User: An arginine stands among hydrophobic side chains on a helical face of my target, a RiboL-PSP-HEPN domain-containing protein from Actinomycetes. My 63-residue minibinder lays two helices across it.

Target: MERLDDEISDNVRNALARFLAVRACGHIEFLFDECLATYVESHSHPNVAAYVRSGLFTGRNPWPNDLARRMSRINILWSQELDELFDENDELLRREVSFLVDRRNKIAHGQNEGMQIRKSLDLADHALSIGDWISERLDPRH

Starting binder: MKKKFERLAASFRRLDRDGLEFFEASIRDANGDDDGKELLRLIKAAFEKINESFENLLEARER

Here is the predicted structure of the unmutated complex.
Amino acid sequence: MERLDDEISDNVRNALARFLAVRACGHIEFLFDECLATYVESHSHPNVAAYVRSGLFTGRNPWPNDLARRMSRINILWSQELDELFDENDELLRREVSFLVDRRNKIAHGQNEGMQIRKSLDLADHALSIGDWISERLDPRH
Amino acid sequence: MKKKFERLAASFRRLDRDGLEFFEASIRDANGDDDGKELLRLIKAAFEKINESFENLLEARER
């Protein structure tokens, strides 16, 4: 009884952590695409902007290298700055965002990887930080 | 277009709320785990920060 209750509680906690991780990964994914779309809309003919938006929101994994590569198609200096951000503190954000994407993909394939709630909270904070940085660069006013 | 993004933001909040209510009920059924309740509170705050960040982006890009 007590062992079964402990196992159920651990499973619920791990599922909750995975729920937050999926949401945090989606935050980076959706925020990047929305920032890109609105940036293009401010600087382009509406038909060109519509064409660009039609290729977004397709579930592209926000791997650090993919984000930098997509940024370089707009501004190579911003892409270099993003790579520098990912490499700060012994590549902390590069590793954490890569871990987040890897776990989200495993969850989507039904793989039940364990995750601690404290780790999921850290990942969410990283996702918020990266999201804020992206928003400042892909700002329609620039 | 901006009204489409407002509906998207509201949909994220609804989905997050419904999912968190499910986990809250499951924790409550597990005999009031105090550590689980504190961690749920922290998770709710994280979801709120994410939703606020997305909504702030939409508002800032409105005008």
């Amino acid at each position: 009884m007590e062992r079964l209750d402990d196992e159920i509680s651990d499973n619920v906690r791990n599922a909750l952590a995975r729920f937050l991780a999926v949401r945090a990964c989606g935050h980076i994914e959706f925020l990047f695409d929305e920032c890109l779309a609105t940036y293009v809309e401010s600087h382009s003919h509406p038909n060109v902007a519509a064409y660009v938006r039609s290729g977004l929101f397709t579930g592209r994994n926000p791997w650090p290298n993919d984000l930098a590569r997509r940024m370089s198609r707009i501004n190579i200096l911003w892409s270099q700055e993003l790579d520098e951000l990912f490499d700060e503190n012994d590549e902390l954000l590069r590793r954490e965002v890569s871990f987040l994407v890897d776990r989200r993909n495993k969850i989507a394939h039904g793989q039940n990887e364990g995750m601690q709630i404290r780790k999921s909270l850290d990942l969410a904070d990283h996702a918020l930080s990266i999201g804020d940085w992206i928003s400042e660069r892909l700002d329609p006013r620039h | 277009m901006k009204k489409k993004f407002e509906r998207l933001a509201a949909s994220f909040r609804r989905l997050d709320r419904d999912g968190l209510e499910f986990f809250e009920a499951s924790i409550r059924d597990a005999n009031g785990d105090d550590d689980g309740k504190e961690l749920l509170r922290l998770i709710k705050a994280a979801f709120e920060k994410i939703n606020e960040s997305f909504e702030n982006l939409l508002e800032a890009r409105e005008r």

How does the binder meet that arginine?

Advisor: Target Arg23 forms a salt bridge with binder Asp16 and a hydrogen bond with binder Asn51, while binder Phe12, Phe47 and Ile50 lie against it. All structures and binding effects here are model predictions, untested by any assay.

User: Every mutation is in the binder, and each mutant is built on the current lead and compared with it. What about Asp33 to Phe, Leu40 to Asn and Leu57 to Tyr? Loop residue Asp33 bonds to target Ser9 and Arg13, Leu40 grazes target Leu16, and Leu57 meets target Leu31, Glu34 and Cys35.

Advisor: Predicted affinity falls sharply, and no reliable binding arrangement emerges. Losing the salt bridge to Arg13 or crowding position 57 could each contribute.

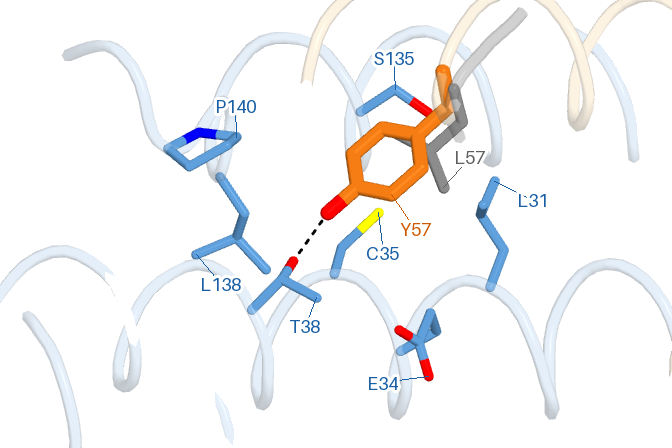
Leu57 to Tyr near target Leu31, Glu34 and Cys35, with the old side chain gray, the new one orange and target residues blue. In every panel, a dashed line is a polar contact in that particular model; the discussion ignores those that don't recur across predictions.

User: And Phe12 to Tyr, Leu42 to Val and Ile50 to Ala? Phe12 touches target Arg23 and Phe30, Leu42 touches target Leu121, and Ile50 sits among target Arg23, Ala24, His27 and Leu128.

Advisor: This mutant comes out far behind in the prediction. Its placement is uncertain, but shrinking two hydrophobic side chains plausibly leaves gaps under the second helix.

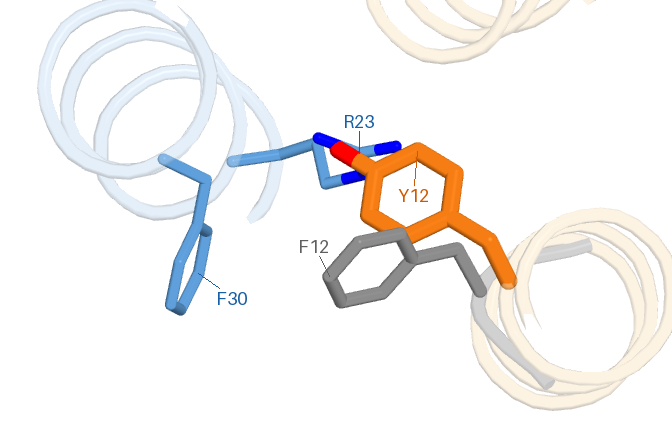
Phe12 to Tyr by target Arg23 and Phe30, overlaid on the earlier pose.

User: Next are Ile27 to Glu, Phe47 to Tyr and Leu57 to Ala. Ile27 rests on target Val12, Phe47 on target Phe19, Leu20 and Arg23, and Leu57 by target Leu31.

Advisor: They are predicted to diminish binding. Glu27 leaves Val12, Tyr47 loses Phe19, and Ala57 only skims Leu31 and Ser135. Thinner hydrophobic coverage is the likely cost.

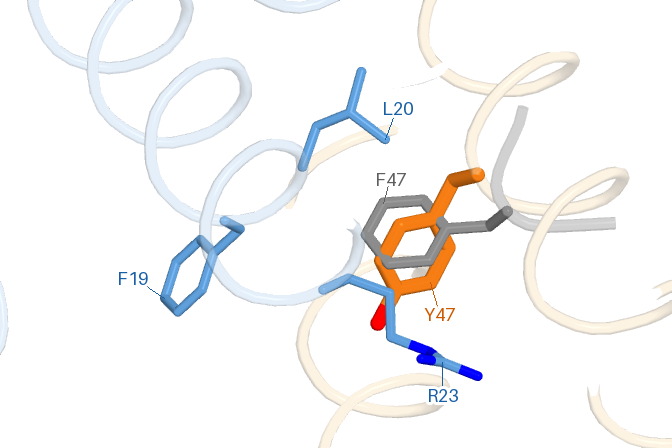
Phe47 to Tyr beside target Phe19, Leu20 and Arg23.

User: What of Phe5 to Leu, Leu39 to Ile and Phe47 to Ala? Phe5 contacts target Glu34, Leu39 target Ile117, and Phe47 the patch around target Leu20.

Advisor: Predicted affinity is essentially unchanged, so the starting design stays. Leu5 loses contact and Ala47 just brushes Leu20, while Ile39 keeps Ile117 and adds target Arg13. The ring at 47 seems dispensable, unless that gain masks its loss.

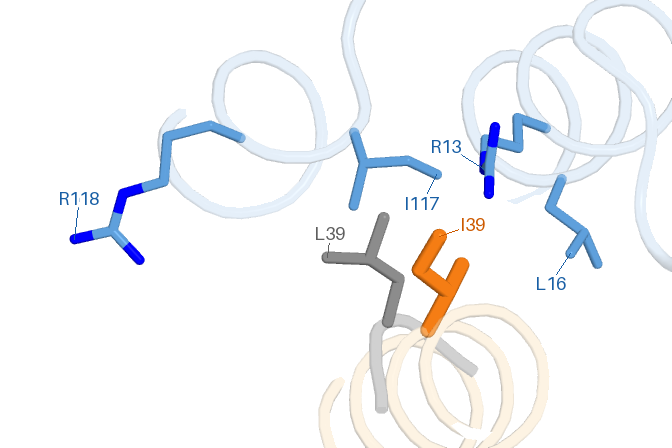
Leu39 to Ile near target Arg13, Leu16, Ile117 and Arg118.

User: Suppose we change Ile50 to Thr and Ser53 to Ala. Ile50 fills the pocket between target Ala24 and Leu128; Ser53 lightly touches target His27, Leu31, Leu128 and Asp132.

Advisor: Predicted affinity falls steeply, with no dependable pose. Threonine is branched like isoleucine but smaller and polar, which may suit that pocket poorly.

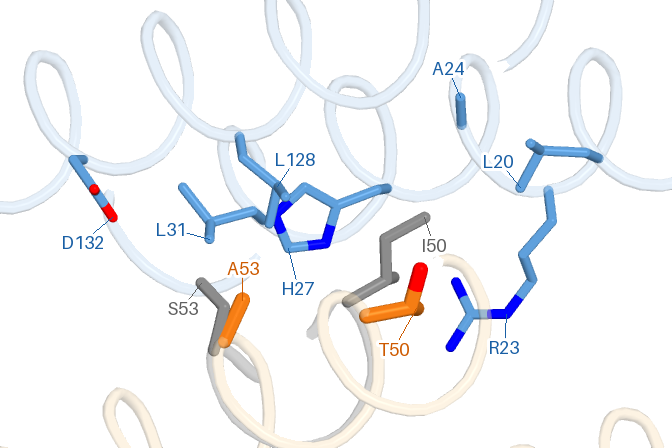
Ile50 to Thr and Ser53 to Ala near target Ala24, His27 and Leu128, overlaid on the earlier pose.

User: How about Met1 to Asn and Phe47 to Met? Met1 grazes target Glu41 and Arg53, and Phe47 covers target Phe19, Leu20 and Arg23.

Advisor: The mutant comes out level in the prediction and is not kept. Asn1 has no lasting contact, and Met47 retains Phe19 and Leu20. A flexible hydrophobic chain apparently substitutes for the ring.

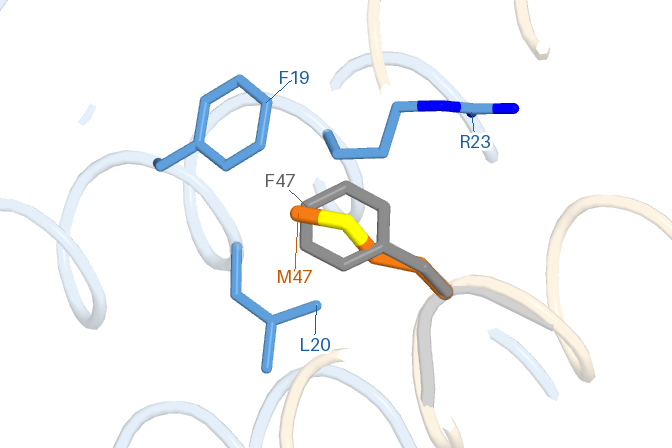
Phe47 to Met beside target Phe19, Leu20 and Arg23.

User: Consider Ala46 to Ser, Lys49 to Ser and Ser53 to Leu. Ala46 touches target Leu20, Lys49 lies along target Leu128, and Ser53 skims target His27 and Leu31.

Advisor: These are predicted to diminish binding greatly, and the binder's position becomes unclear. The serines offer less hydrophobic surface, and leucine may be too large for position 53.

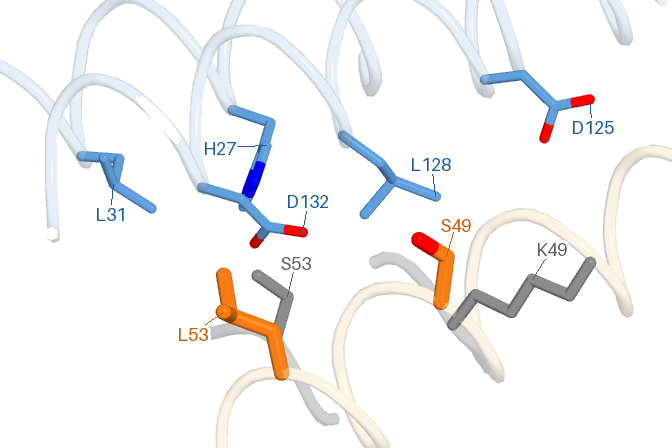
Ser53 to Leu and Lys49 to Ser near target His27, Leu31 and Leu128, overlaid on the earlier pose.

User: What about Leu15 to Ser with Ile50 to Met? Leu15 brushes target Phe19, and Ile50 contacts target Arg23, Ala24, His27 and Leu128.

Advisor: Predicted affinity rises, and this becomes the current lead. Both new residues keep the same neighbors. Elsewhere, binder Phe5 gains target Phe30, while binder Arg61 loses target Cys35. Unbranched methionine may fit the pocket more comfortably, but the contacts cannot assign the gain to either mutation.

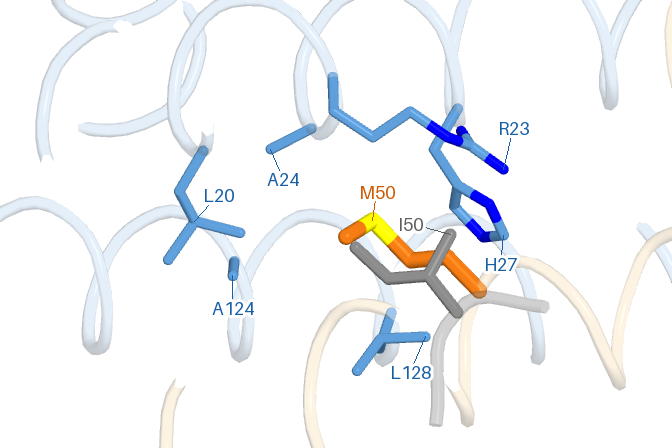
Ile50 to Met among target Arg23, Ala24, His27 and Leu128.

User: From there, take Lys3 to Pro and Asp16 to His. Lys3 has no regular target partner; Asp16 pairs with target Arg23.

Advisor: The pair comes out far behind in the prediction. Neither new residue holds a target contact, so the salt bridge is gone. That is a plausible cause, though proline could also disturb the start of the first helix.

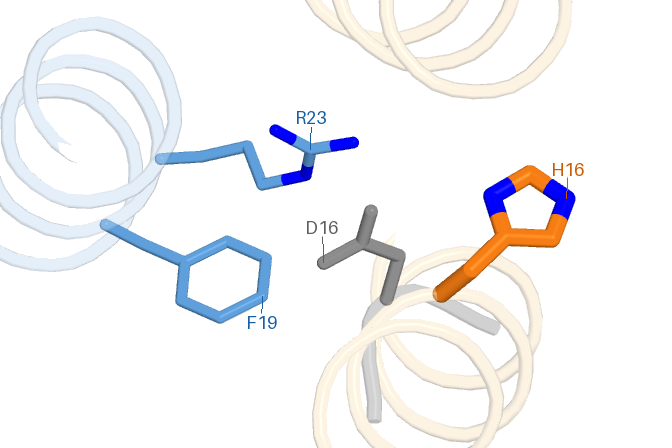
Asp16 to His near target Phe19 and Arg23.

User: And Ala30 to Gly, Phe47 to Tyr and Lys49 to Glu? Ala30 is clear of the target, Phe47 meets target Phe19, Leu20 and Arg23, and Lys49 meets target Leu128.

Advisor: Predicted affinity falls a long way. The binder shifts, Tyr47 loses Phe19, and Glu49 still reaches Leu128. Glycine may loosen the helix, and glutamate may be unwelcome near the target's aspartates.

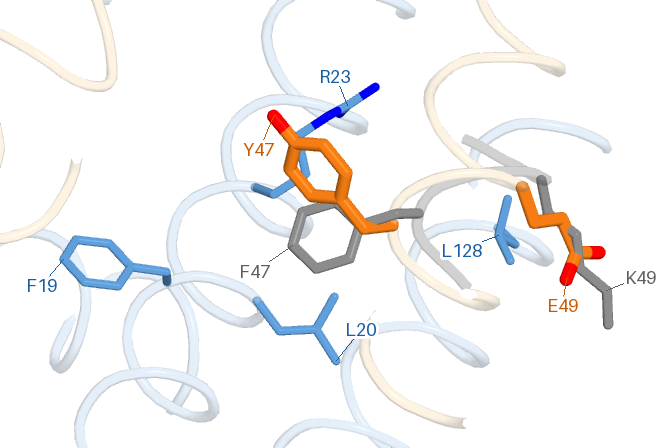
Phe47 to Tyr and Lys49 to Glu by target Phe19, Leu20, Arg23 and Leu128.

User: Now Ile27 to Leu, Phe47 to Glu and Ser53 to Phe. Ile27 contacts target Val12, Phe47 lies over target Leu20, and Ser53 grazes target His27 and Leu31.

Advisor: Together they are predicted to diminish binding severely, leaving no trustworthy pose. A charge on the hydrophobic patch could be costly, as could a bulky ring at 53.

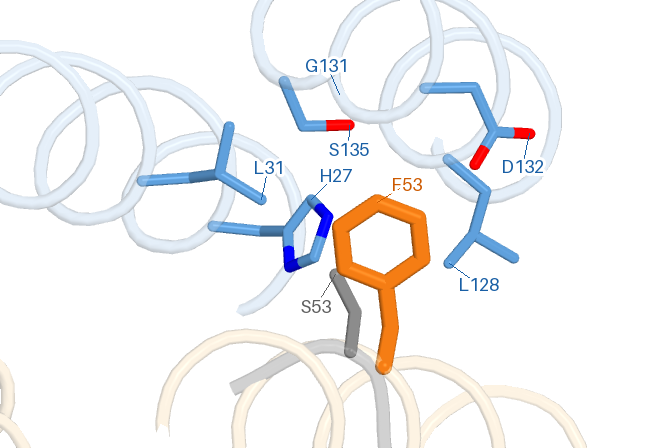
Ser53 to Phe near target His27, Leu31, Leu128 and Asp132.

User: What happens with Leu20 to Trp, Ile27 to Phe and Leu39 to Tyr? Binder Leu20 skims target Leu16 and Phe19, Ile27 touches target Val12, and Leu39 touches target Ile117 and Arg118.

Advisor: Predicted affinity falls heavily. Trp20 finds no stable partner, Phe27 keeps Val12, and Tyr39 keeps only Ile117. These modest changes hardly explain the drop; the rings may strain the binder's own packing.

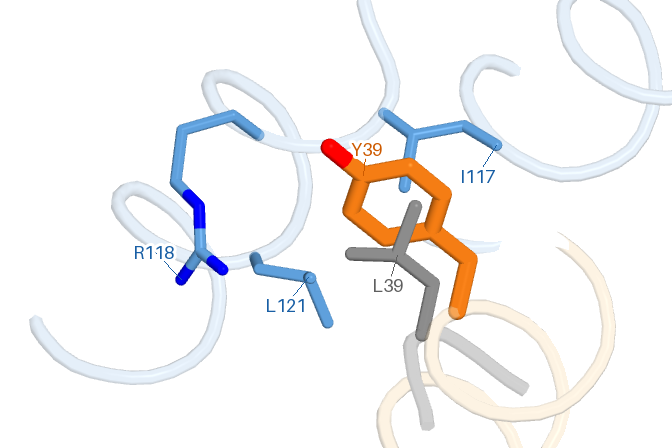
Leu39 to Tyr beside target Ile117, Arg118 and Leu121.

User: Then Met50 to Asp and Phe54 to Ile? Met50 occupies the pocket by target Ala24, and Phe54 lies against target His27, Phe30 and Leu31.

Advisor: The prediction puts this mutant far behind, without a settled placement. Burying aspartate in a largely nonpolar pocket is probably expensive, and isoleucine may not replace the ring's broad surface.

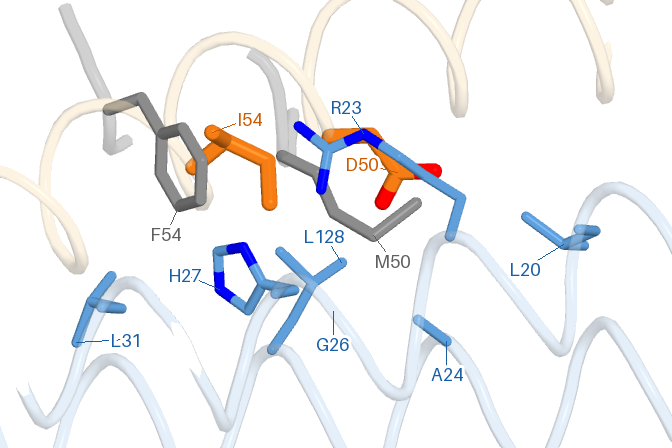
Met50 to Asp and Phe54 to Ile near target Ala24, His27 and Leu31, overlaid on the earlier pose.

User: At the same positions, facing target Ala24 and Phe30 respectively, what about Met50 to Ile and Phe54 to Asn?

Advisor: Predicted affinity falls markedly. Ile50 keeps the pocket contacts; Asn54 hydrogen-bonds to target His27 and touches Phe30 but loses Leu31, and the binder shifts. Since the starting design accommodates Ile50, losing the ring at 54 is the likelier main cause.

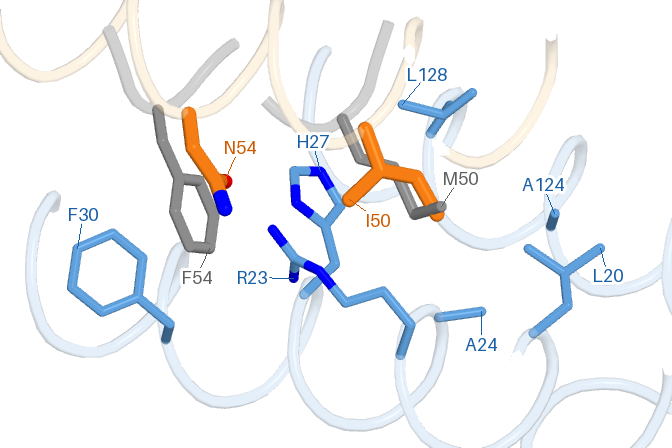
Met50 to Ile and Phe54 to Asn near target Ala24, His27, Phe30 and Leu128.

User: How do Phe5 to Met and Leu42 to Phe fare? Phe5 now contacts target Phe30, Glu34 and Phe57, and Leu42 contacts target Leu121.

Advisor: They come out behind in the prediction. Met5 retains only Glu34, and Phe42 scarcely reaches Leu121. Leu5 was tolerated in the starting design, but in the current lead Phe5 has aromatic partners to lose, so either mutation may matter.

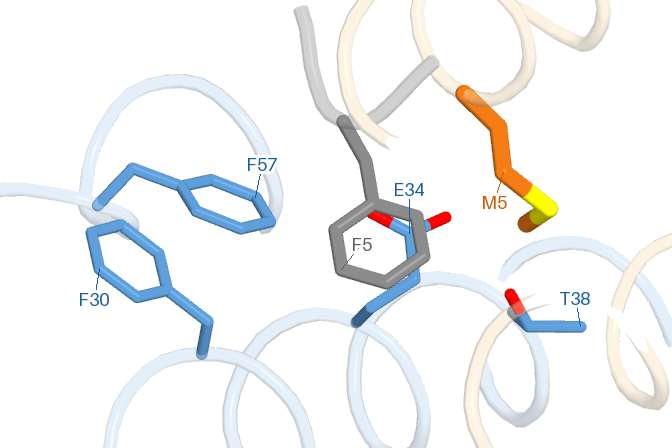
Phe5 to Met near target Phe30, Glu34 and Phe57.

User: Take Phe5 to His, Phe47 to Trp and Met50 to Tyr. The old residues sit by target Phe30, Leu20 and Ala24, respectively.

Advisor: This set is predicted to diminish binding drastically, and the complex cannot be placed with confidence. Larger rings at 47 and 50 may hold the second helix off the target.

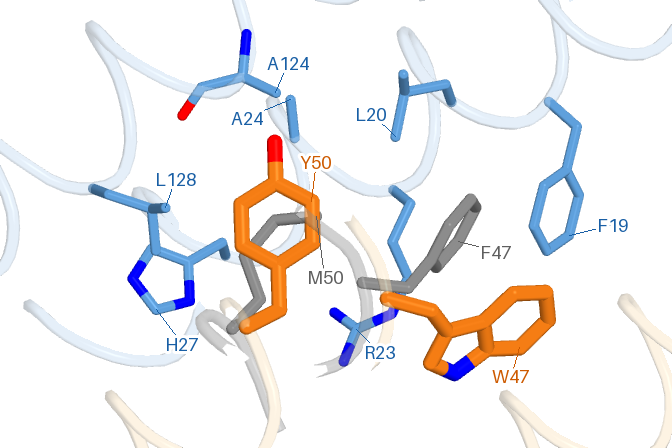
Met50 to Tyr and Phe47 to Trp among target Phe19, Arg23, His27 and Leu128.

User: What about Asp16 to His, Phe47 to Tyr and Met50 to Leu? All three old residues touch target Arg23, Asp16 through its salt bridge.

Advisor: Predicted affinity falls sharply. Tyr47 and Leu50 preserve their positions' contacts, and Leu50 adds a backbone hydrogen bond to Arg23, but His16 disengages. Both His16 mutants lose the salt bridge, making it a suspect, although Tyr47 also recurs in mutants that come out behind.

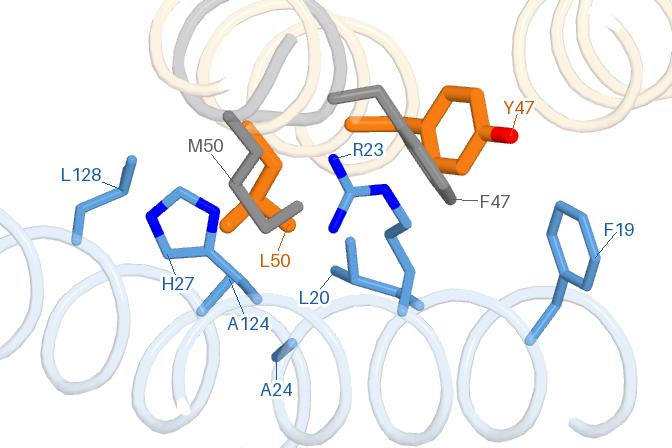
Met50 to Leu and Phe47 to Tyr around target Phe19, Arg23, Ala24 and Leu128.

User: And Gly19 to Ala, Leu42 to Arg and Ser53 to Ala? Gly19 grazes target Phe19, Leu42 rests on target Leu121, and Ser53 brushes target His27 and Leu31.

Advisor: These are predicted to boost binding, and all three carry into the current lead. Arg42 keeps Leu121 and forms salt bridges with target Asp122 and Asp125, despite the like charge of target Arg118 nearby. Ala19 settles against Phe19, while Ala53 remains a light contact. Charge pairing, closer packing and alanine's preference for helices may all contribute.

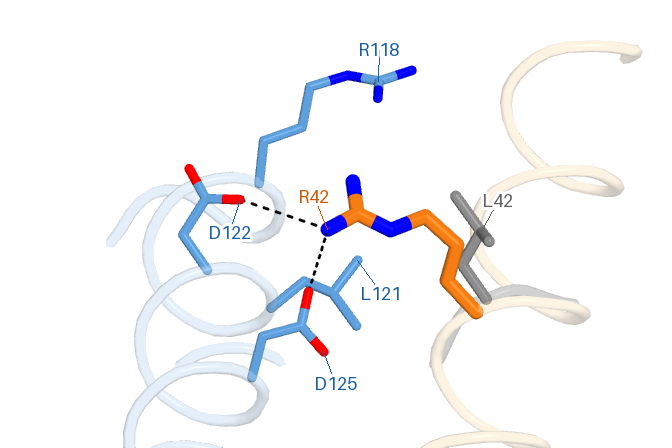
Leu42 to Arg among target Arg118, Leu121, Asp122 and Asp125.

User: What of Leu8 to Ser, Gly36 to Leu and Ala60 to Ile? Leu8 contacts target Phe30 and Phe57, Gly36 skims target Arg13, and Ala60 has no consistent partner.

Advisor: The mutant comes out behind in the prediction. Ile60 gains target Pro140 and Arg141, but Leu36 holds nothing and Ser8 only grazes Phe30. Binder Lys4 and Phe5 lose contacts too, suggesting that this end of the first helix loosens.

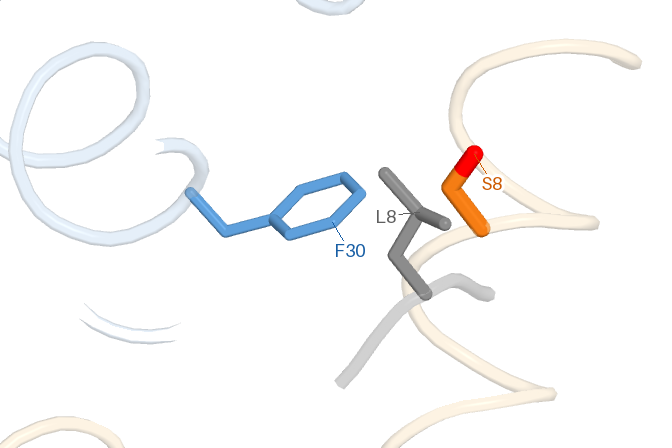
Leu8 to Ser by target Phe30, with the old binder overlaid on the new pose.

User: Which design is best overall?

Advisor: It is the one carrying Leu15 to Ser, Gly19 to Ala, Leu42 to Arg, Ile50 to Met and Ser53 to Ala. It comes out far ahead of the start in the prediction, with a confidently modelled interface.

Final binder: MKKKFERLAASFRRSDRDALEFFEASIRDANGDDDGKELLRRIKAAFEKMNEAFENLLEARER

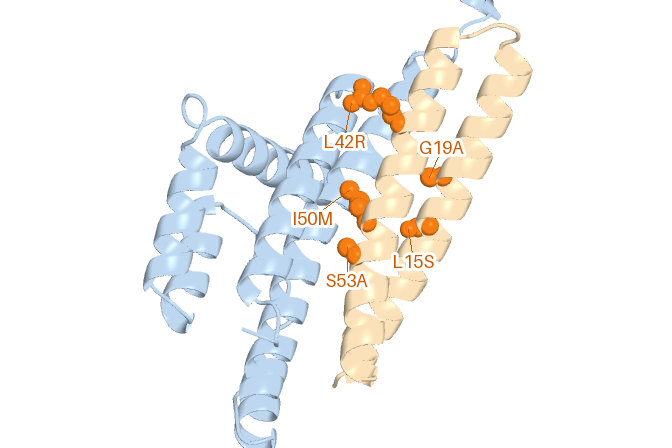
The final complex, with the target pale blue, the binder pale orange and side chains differing from the start as orange spheres.

User: So what does this target want from a binder?

Advisor: The predictions favor a hydrophobic center bordered by matched charges, though mutations made in groups leave individual roles inferred. Binder position 50 suits a medium-sized nonpolar side chain, methionine in the best design, between target Arg23, Ala24, His27 and Leu128. Binder Phe54 covers target His27, Phe30 and Leu31, with Leu57 alongside, while binder Phe5 and Leu8 cover target Phe30 and Phe57.

At the borders, they favor binder Asp16 against target Arg23, acidic residues near target Arg13, and binder Arg42 reaching across target Leu121 to Asp122 and Asp125. Small residues suit binder positions 19 and 53, and 47 accepts phenylalanine, methionine or alanine.

They disfavor mutants with small, polar or aromatic residues at 50, bulk at 53, no ring at 54, no acid at 16, or tyrosine, tryptophan or glutamate at 47.